# Binder notes: a methyltransferase domain-containing protein from *Desulfolutivibrio sulfoxidireducens*

The binder covers two adjoining features of the target: a mostly greasy helical patch, with an aromatic residue at each end, and a β-strand whose backbone is open to pairing. The target is a methyltransferase domain-containing protein, and the sequence below may be one domain of it. The binder is a 67-residue minibinder.

Everything here is computed, structures and outcomes alike: no binder was made or tested, and every effect on binding is a prediction.

Target: MHFLTFDEYLGQIAASGRAYWKKSASERWEYLAAAMGMAQVYMPESLLEIGSAGLKCSRDSICIDTNRDFPAEVYHDICEVPWPFKDKEFDMVLALQVFEHLKGHQRESFQEVKRVSKSFILSIPYKWKRDPGNCHNNLSESDLYAWTGMHPNCMAIVGHPRRLRLVARYAFE

Starting design: MKLSMEPEEALKFLKLLSKLEDEIDKEAFEKVEELIKKAVKEGFKSGVYILDFDSGKLFKKKSEEER

In the starting model, binder strand 1 paired with the target strand: Lys2 and Ser4 made backbone-to-backbone hydrogen bonds with target Ile157 and Met155. Met1, Leu3 and Met5 packed on target Val158, Ala156 and Cys154. Binder helix 1 lay on the helical patch through Glu9, Lys12, Phe13, Leu16, Leu17 and Leu20. This starting design was the first baseline. Each design below changed the current baseline, and its mutations and old contacts come before its outcome.

## Design 1: E9Y/F13H

Both mutations were in helix 1. Glu9 packed on target Val41 and Tyr42 and hydrogen-bonded to Tyr42. Phe13 packed on target Ala34, Gly37 and Met38.

The pair was predicted to impair binding, so the baseline stayed. The model gave no trustworthy placement for either new residue. One likely factor is that His is smaller and more polar than Phe, a poorer match for a greasy pocket.

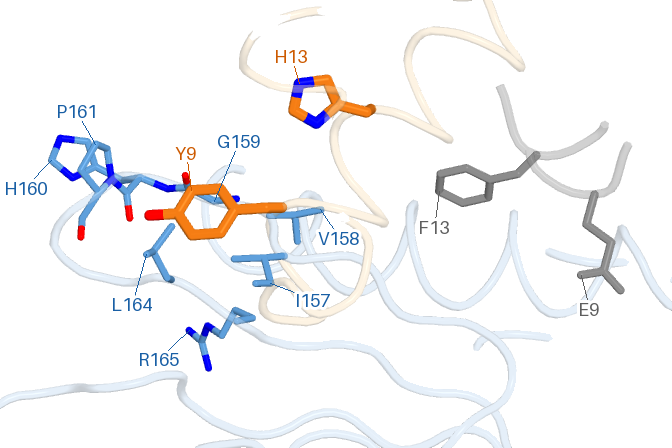
Binder mutations F13H/E9Y in orange over the old side chains in gray, laid onto the earlier design's pose, with target residues including Ile157, Val158 and His160 in blue. In every panel, a dashed line is a polar contact in that particular model; the discussion ignores those that don't recur across predictions.

## Design 2: E9Y/L17Q

E9Y came again, this time with L17Q one helical turn beyond Phe13. Leu17 packed on target Ala33.

Binding was again predicted to be impaired, and the baseline was kept. Neither new side chain could be placed reliably. Gln puts a polar amide where a greasy side chain had met Ala33, which may have contributed, but the two mutations cannot be separated.

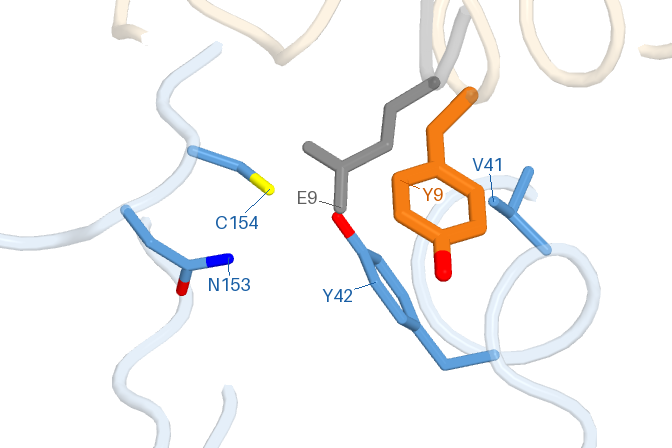
Binder mutation E9Y near target Val41, Tyr42, Asn153 and Cys154.

## Design 3: L16M/E64Y

Leu16, in helix 1, packed on target Gln40 and Val41. Glu64, in a loop near the binder's C-terminus, only grazed target His151.

Predicted binding was essentially unchanged, so neither mutation was carried forward. Met16 packed on target Gly37 and Gln40, while Tyr64 found no lasting contact. Elsewhere, Glu21 gained packing on target Trp29, but Glu9 lost its packing on Val41 and Leu20 lost its backbone hydrogen bond to Trp29. Met is about as greasy as Leu, which probably explains why the swap was tolerated.

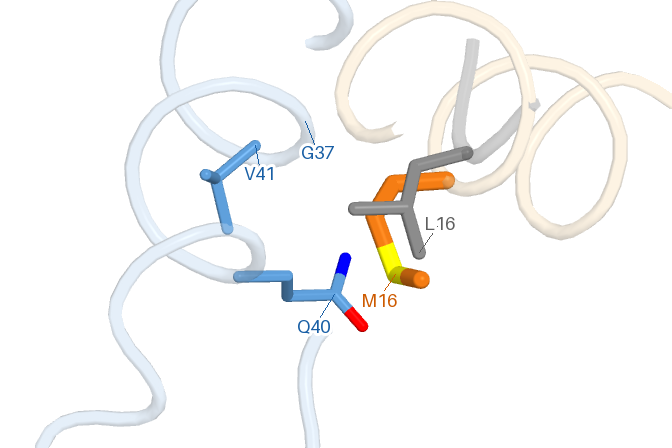
Binder mutation L16M beside target Gly37, Gln40 and Val41.

## Design 4: L3M/L20Y

Leu3, in strand 1, packed on target Ala156. Leu20, near the end of helix 1, packed on target Trp29, Ala33 and Met36, and its backbone hydrogen-bonded to Trp29.

This design was predicted to impair binding, and the baseline did not move. Its contacts could not be read with confidence. Tyr is bulkier than Leu and carries a polar hydroxyl, so it may have fitted poorly among Trp29, Ala33 and Met36. The share due to L3M is unknown.

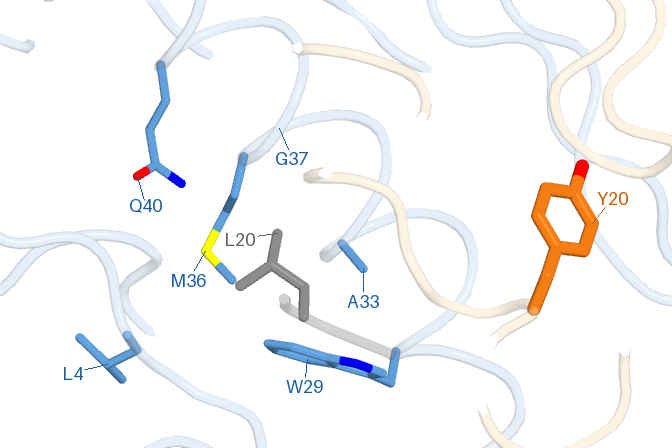
Binder mutation L20Y laid onto the earlier design's pose, near target Trp29, Ala33 and Met36.

## Design 5: K2R/F13L/L16Y

Three contact positions changed together. Lys2 paired with target Ile157 through its backbone, Phe13 packed on target Ala34, Gly37 and Met38, and Leu16 packed on target Gln40 and Val41.

The combination was predicted to impair binding and was dropped. None of the three new residues had a dependable position in the model. Leu lacks the aromatic ring of Phe, so F13L may have cost some packing, though nothing here isolates it from the other two.

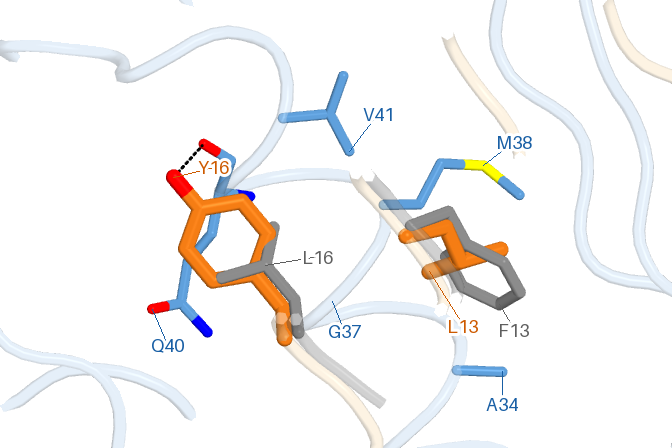
Binder mutations F13L/L16Y near target Ala34, Gly37, Met38, Gln40 and Val41.

## Design 6: L17I/L20M/D22K

Leu17 packed on target Ala33. Leu20 packed on target Trp29, Ala33 and Met36 and made its backbone hydrogen bond to Trp29. Asp22, in the loop after helix 1, only brushed target Phe6.

This design was predicted to improve binding, and all three mutations entered the new baseline. Ile17 still packed on Ala33. Met20 kept its three packing partners, and its backbone now paired with that of Phe6. Lys22 lightly touched Phe6 and Asp7, while Ser4 lost its packing on Met155. Replacing a negative charge with a positive one near acidic Asp7 is a plausible contributor, but the three effects were not separated.

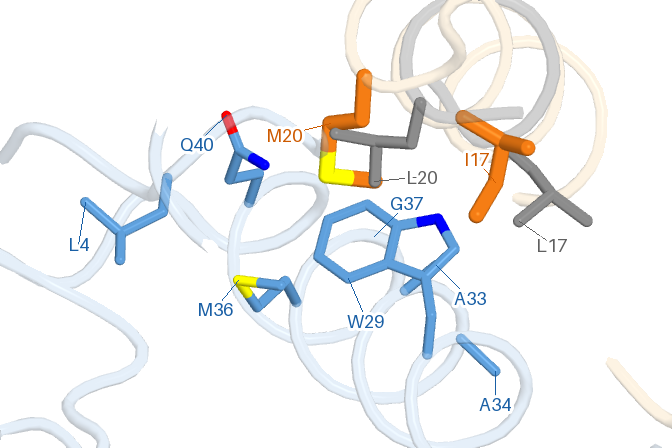
Binder mutations L20M/L17I with target Trp29, Ala33 and Met36 among the residues drawn.

## Design 7: K2E/L3A

Both mutations fell in strand 1. Lys2 hydrogen-bonded backbone to backbone with target Ile157, and Leu3 packed on target Ala156.

Binding was predicted to be greatly impaired, and the baseline stood. The model did not settle on a position for either residue. Ala is much smaller than Leu and offers less greasy surface, which may be part of the reason. K2E also reversed a charge, so the blame cannot be assigned.

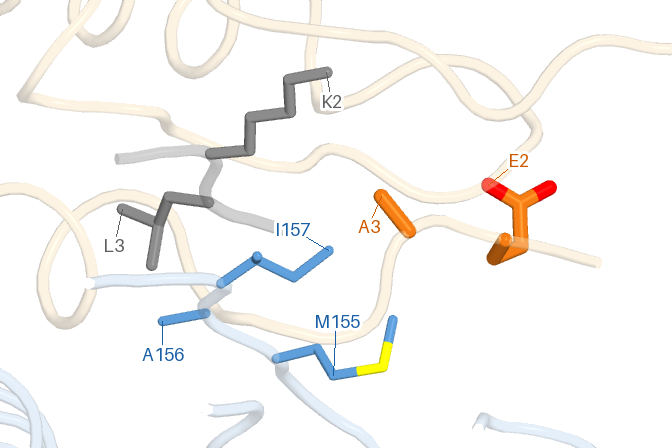
Binder mutations K2E/L3A laid onto the earlier design's pose, beside target Met155, Ala156 and Ile157.

## Design 8: M1E/L3Q

Met1 packed on target Val158 at the end of the strand, and Leu3 packed on target Ala156.

The prediction was a large impairment of binding, and neither mutation was kept. No reliable contacts were available for Glu1 or Gln3. Both swaps put charged or polar groups where greasy ones had faced Val158 and Ala156, a likely mismatch.

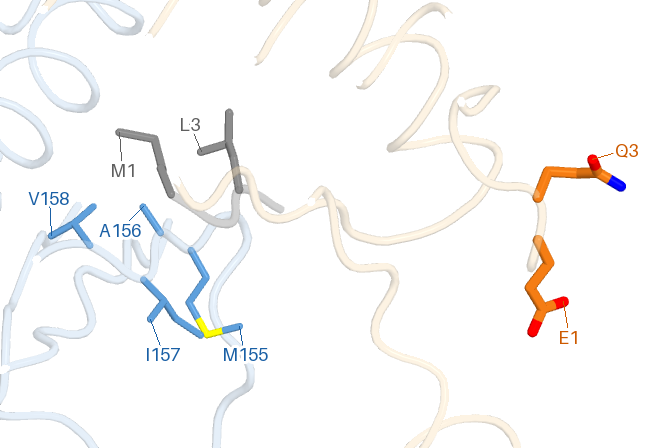
Binder mutations L3Q/M1E laid onto the earlier design's pose, near target Ala156, Ile157 and Val158.

## Design 9: K2Q/E21V/S46Q

Lys2 kept its backbone pairing with target Ile157 in this baseline. Glu21, at the end of helix 1, hydrogen-bonded to target Trp29. Ser46, in a loop, made only slight contact with target Asn153.

The three together were predicted to impair binding, so the baseline was retained. Gln2 preserved the backbone pairing. Val21 merely skimmed Ala33, Gln46 held no stable contact, and Met20 lost its backbone pairing with Phe6. These changes do not show which mutation mattered most.

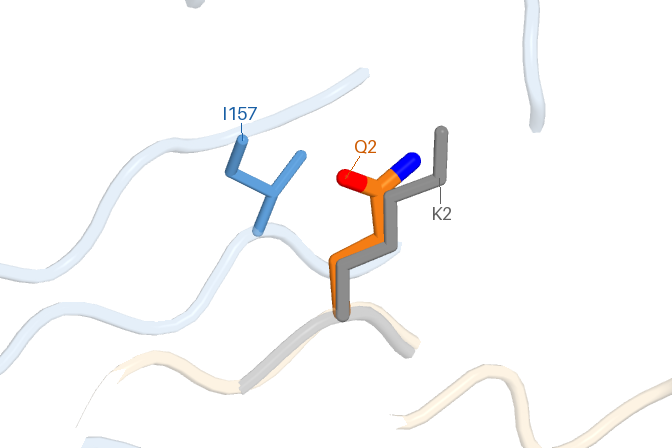
Binder mutation K2Q beside target Ile157.

## Design 10: E21L/V48E

Glu21 hydrogen-bonded to target Trp29. Val48, in a loop, had no stable contact with the target.

This design was predicted to improve binding greatly, and both mutations joined the baseline. Leu21 made only slight contact with Ala33, and Glu48 stayed clear of the target. Nearby, Met5 gained packing on Val41, Lys22 packed on Phe6, and the backbone of Met20 hydrogen-bonded to Trp29 instead of pairing with Phe6. Leu3 lost its packing on Ala156. Leu may suit the greasy surroundings of position 21 better than charged Glu, but so slight a contact does not explain so large a gain.

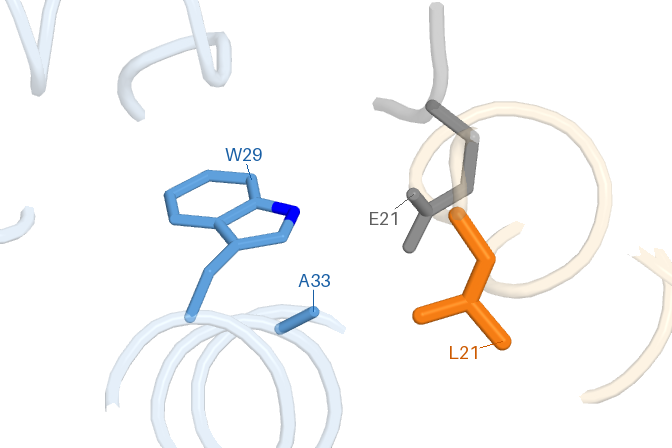
Binder mutation E21L near target Trp29 and Ala33.

## Design 11: I24V/K31R/E66D

None of the three old residues had a stable contact with the target. Ile24 sat in the loop after helix 1, Lys31 in helix 2 and Glu66 near the C-terminus.

Even so, binding was predicted to be greatly impaired, and the baseline was unchanged. Val24 packed on target Phe6 and Trp29, and Arg31 formed a salt bridge with target Glu30. Lys2 and Leu3 gained packing on Ile157 and Ala156, while Met5 and Lys22 lost theirs on Val41 and Phe6. Binder Asp25 also came close to Glu30, a like charge that may have counted against the design. Overall, the contacts do not account for the size of the drop.

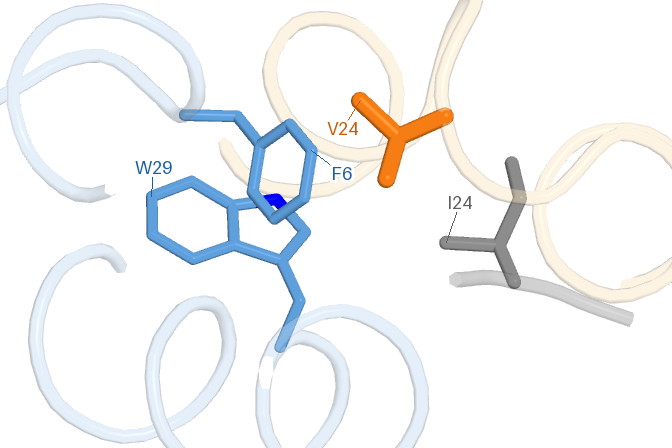
Binder mutation I24V near target Phe6 and Trp29, with the old binder laid onto the new pose.

## Design 12: E9D/L51I

Glu9 packed on target Val41 and Tyr42 and hydrogen-bonded to Tyr42. Leu51, in strand 2, did not contact the target.

The pair was predicted to improve binding and became part of the baseline. Asp9 reproduced all of Glu9's contacts, and Ile51 remained away from the interface. Met5 lost its packing on Val41. Asp keeps the acidic group of Glu on a shorter side chain, which fits the preserved hydrogen bond, but the contacts do not reveal where the gain came from.

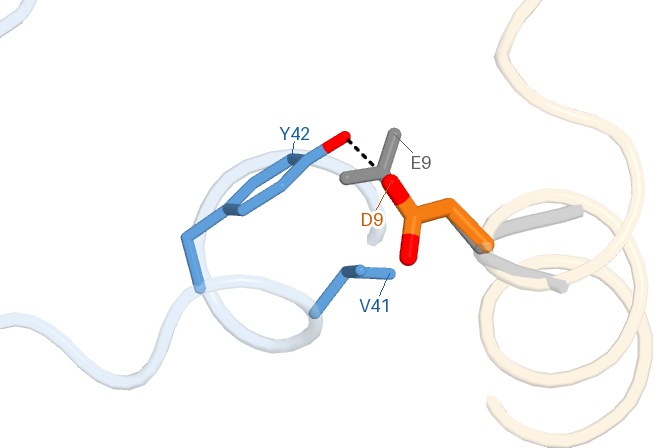
Binder mutation E9D beside target Val41 and Tyr42.

## Design 13: S4L/K60R

Ser4, in the middle of strand 1, paired with target Met155 through its backbone. Lys60, in strand 3, had no stable target contact.

A large impairment of binding was predicted, and the baseline held. Leu4 kept the backbone pairing, and Ile17 gained packing on Ala34. However, Lys22 lost its packing on Phe6, and Ser46 lost its side-chain hydrogen bond to the backbone of Asn153. Those losses may have contributed.

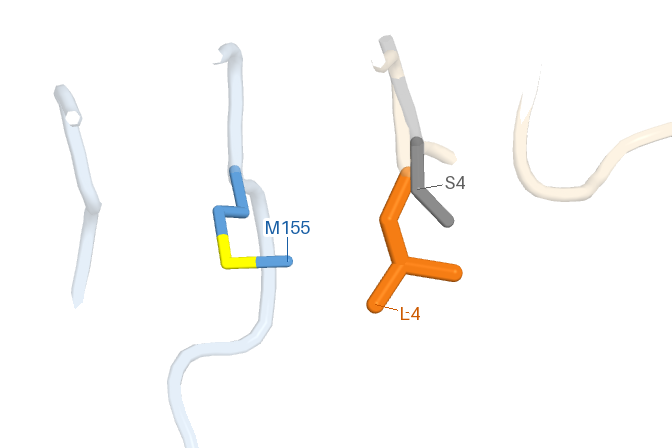
Binder mutation S4L beside target Met155.

## Design 14: E8K/S55T

Glu8, on helix 1, and Ser55, in a distant loop, both lacked stable contacts with the target.

The pair was predicted to impair binding greatly and was not adopted. Lys8 and Thr55 made no stable contacts either. E8K reversed a charge, but nothing at the interface explains the result.

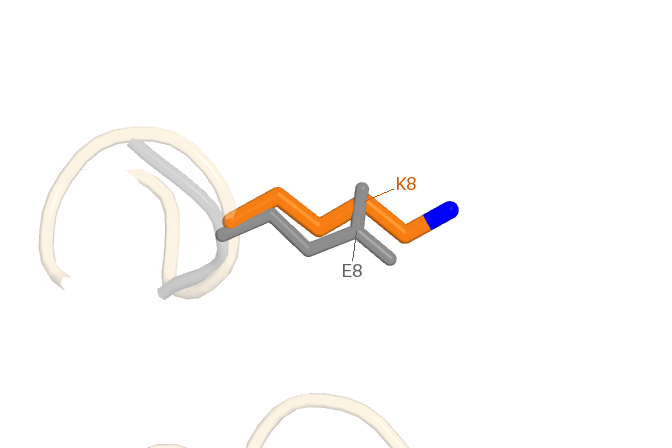
Binder mutation E8K, with no target residue close enough to be drawn.

## Design 15: S4L/E6K

S4L returned with a new partner. Ser4 held its backbone pairing with target Met155, while Glu6, in the loop before helix 1, made only glancing contact with target Asn153.

Binding was predicted to be greatly impaired, leaving the baseline in place. Leu4 kept the pairing and also packed on Met155, Met5 packed on Met38, and Phe13 added Val41. Lys6 had no stable contact. The extra greasy packing did not rescue the prediction, and the contacts give no clear reason.

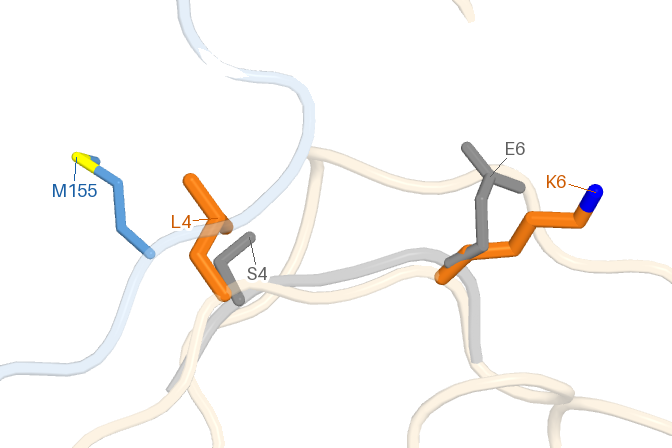
Binder mutation S4L, from the S4L/E6K design, beside target Met155.

## Design 16: M1N/E66M

Met1 packed on target Val158. Glu66 had no stable target contact.

This design was predicted to impair binding greatly, and the baseline stayed. Neither new residue was placed with confidence. Asn is polar and shorter than Met, so it probably suited Val158 less well.

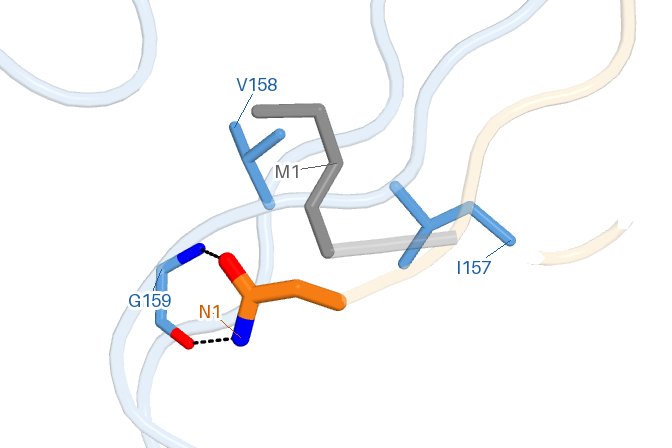
Binder mutation M1N near target Ile157, Val158 and Gly159.

## Design 17: S4L/L35E/I36L

Ser4 again supplied its backbone pairing with target Met155. Leu35 and Ile36, in helix 2, did not contact the target.

The combination was predicted to impair binding and was set aside. Leu4 kept its pairing, and the helix 2 residues stayed off the target. Leu3, Met5 and Phe13 gained packing on Ala156, Met38 and Val41, but Ser46 again lost its hydrogen bond to Asn153, one possible cost.

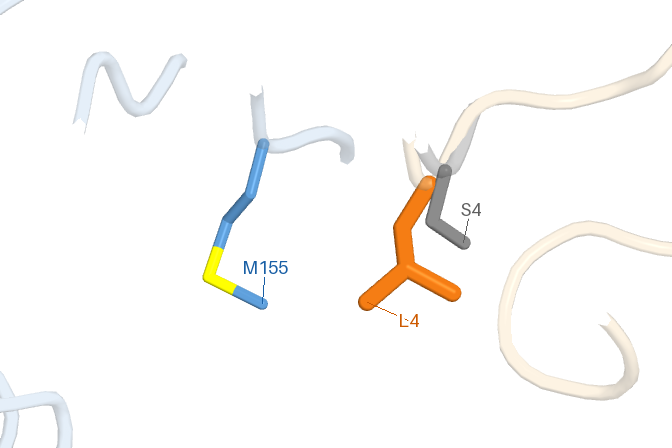
Binder mutation S4L, from the S4L/L35E/I36L design, beside target Met155.

## The final design

The last baseline, set by E9D/L51I, was the best overall. It carried E9D/L17I/L20M/E21L/D22K/V48E/L51I and was predicted to bind far better than the starting design.

Final design: MKLSMEPEDALKFLKLISKMLKEIDKEAFEKVEELIKKAVKEGFKSGEYIIDFDSGKLFKKKSEEER

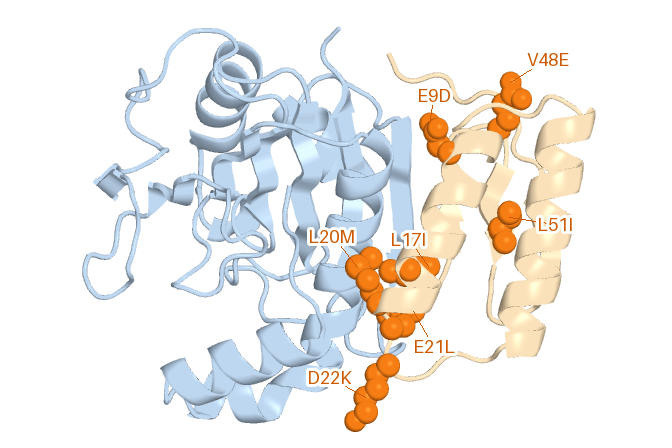
The whole final complex, with the target in pale blue, the binder in pale orange and the side chains that differ from the start as orange spheres.

## What this target wants from a binder

The predictions favor a strand that pairs with target residues 155 to 157. Lys2 and Ser4 do this through their backbones, yet every design that changed either side chain was predicted to be worse, so pairing alone is not enough. Keep Ser4 small and polar, and keep Lys2, though other mutations always accompanied theirs. Met1 and Leu3 are best left greasy. Leu3's packing on Ala156 came and went, so its role is less certain.

On the helical patch, greasy side chains are favored at positions 13, 16, 17 and 20. Phe13 is the safest choice against Ala34, Gly37 and Met38. Position 16 accepted Met about as well as Leu, and Ile17 and Met20 arrived together in a favorable design. Polar Gln at 17 and bulky Tyr at 20 appeared only in unfavorable ones.

Position 9 favors a short acidic residue that can hydrogen-bond to Tyr42, and Tyr there is best avoided. Around Phe6 and Asp7, Lys22 is a reasonable choice. Leu21 came with a large predicted gain, shared with V48E, whereas Val21 appeared in a weaker combination. Ser46 is worth keeping for its hydrogen bond to the backbone of Asn153.

Finally, leave positions away from the interface alone without good reason. Several designs that changed them were predicted to be much worse, and added contacts did not reliably bring better predicted binding.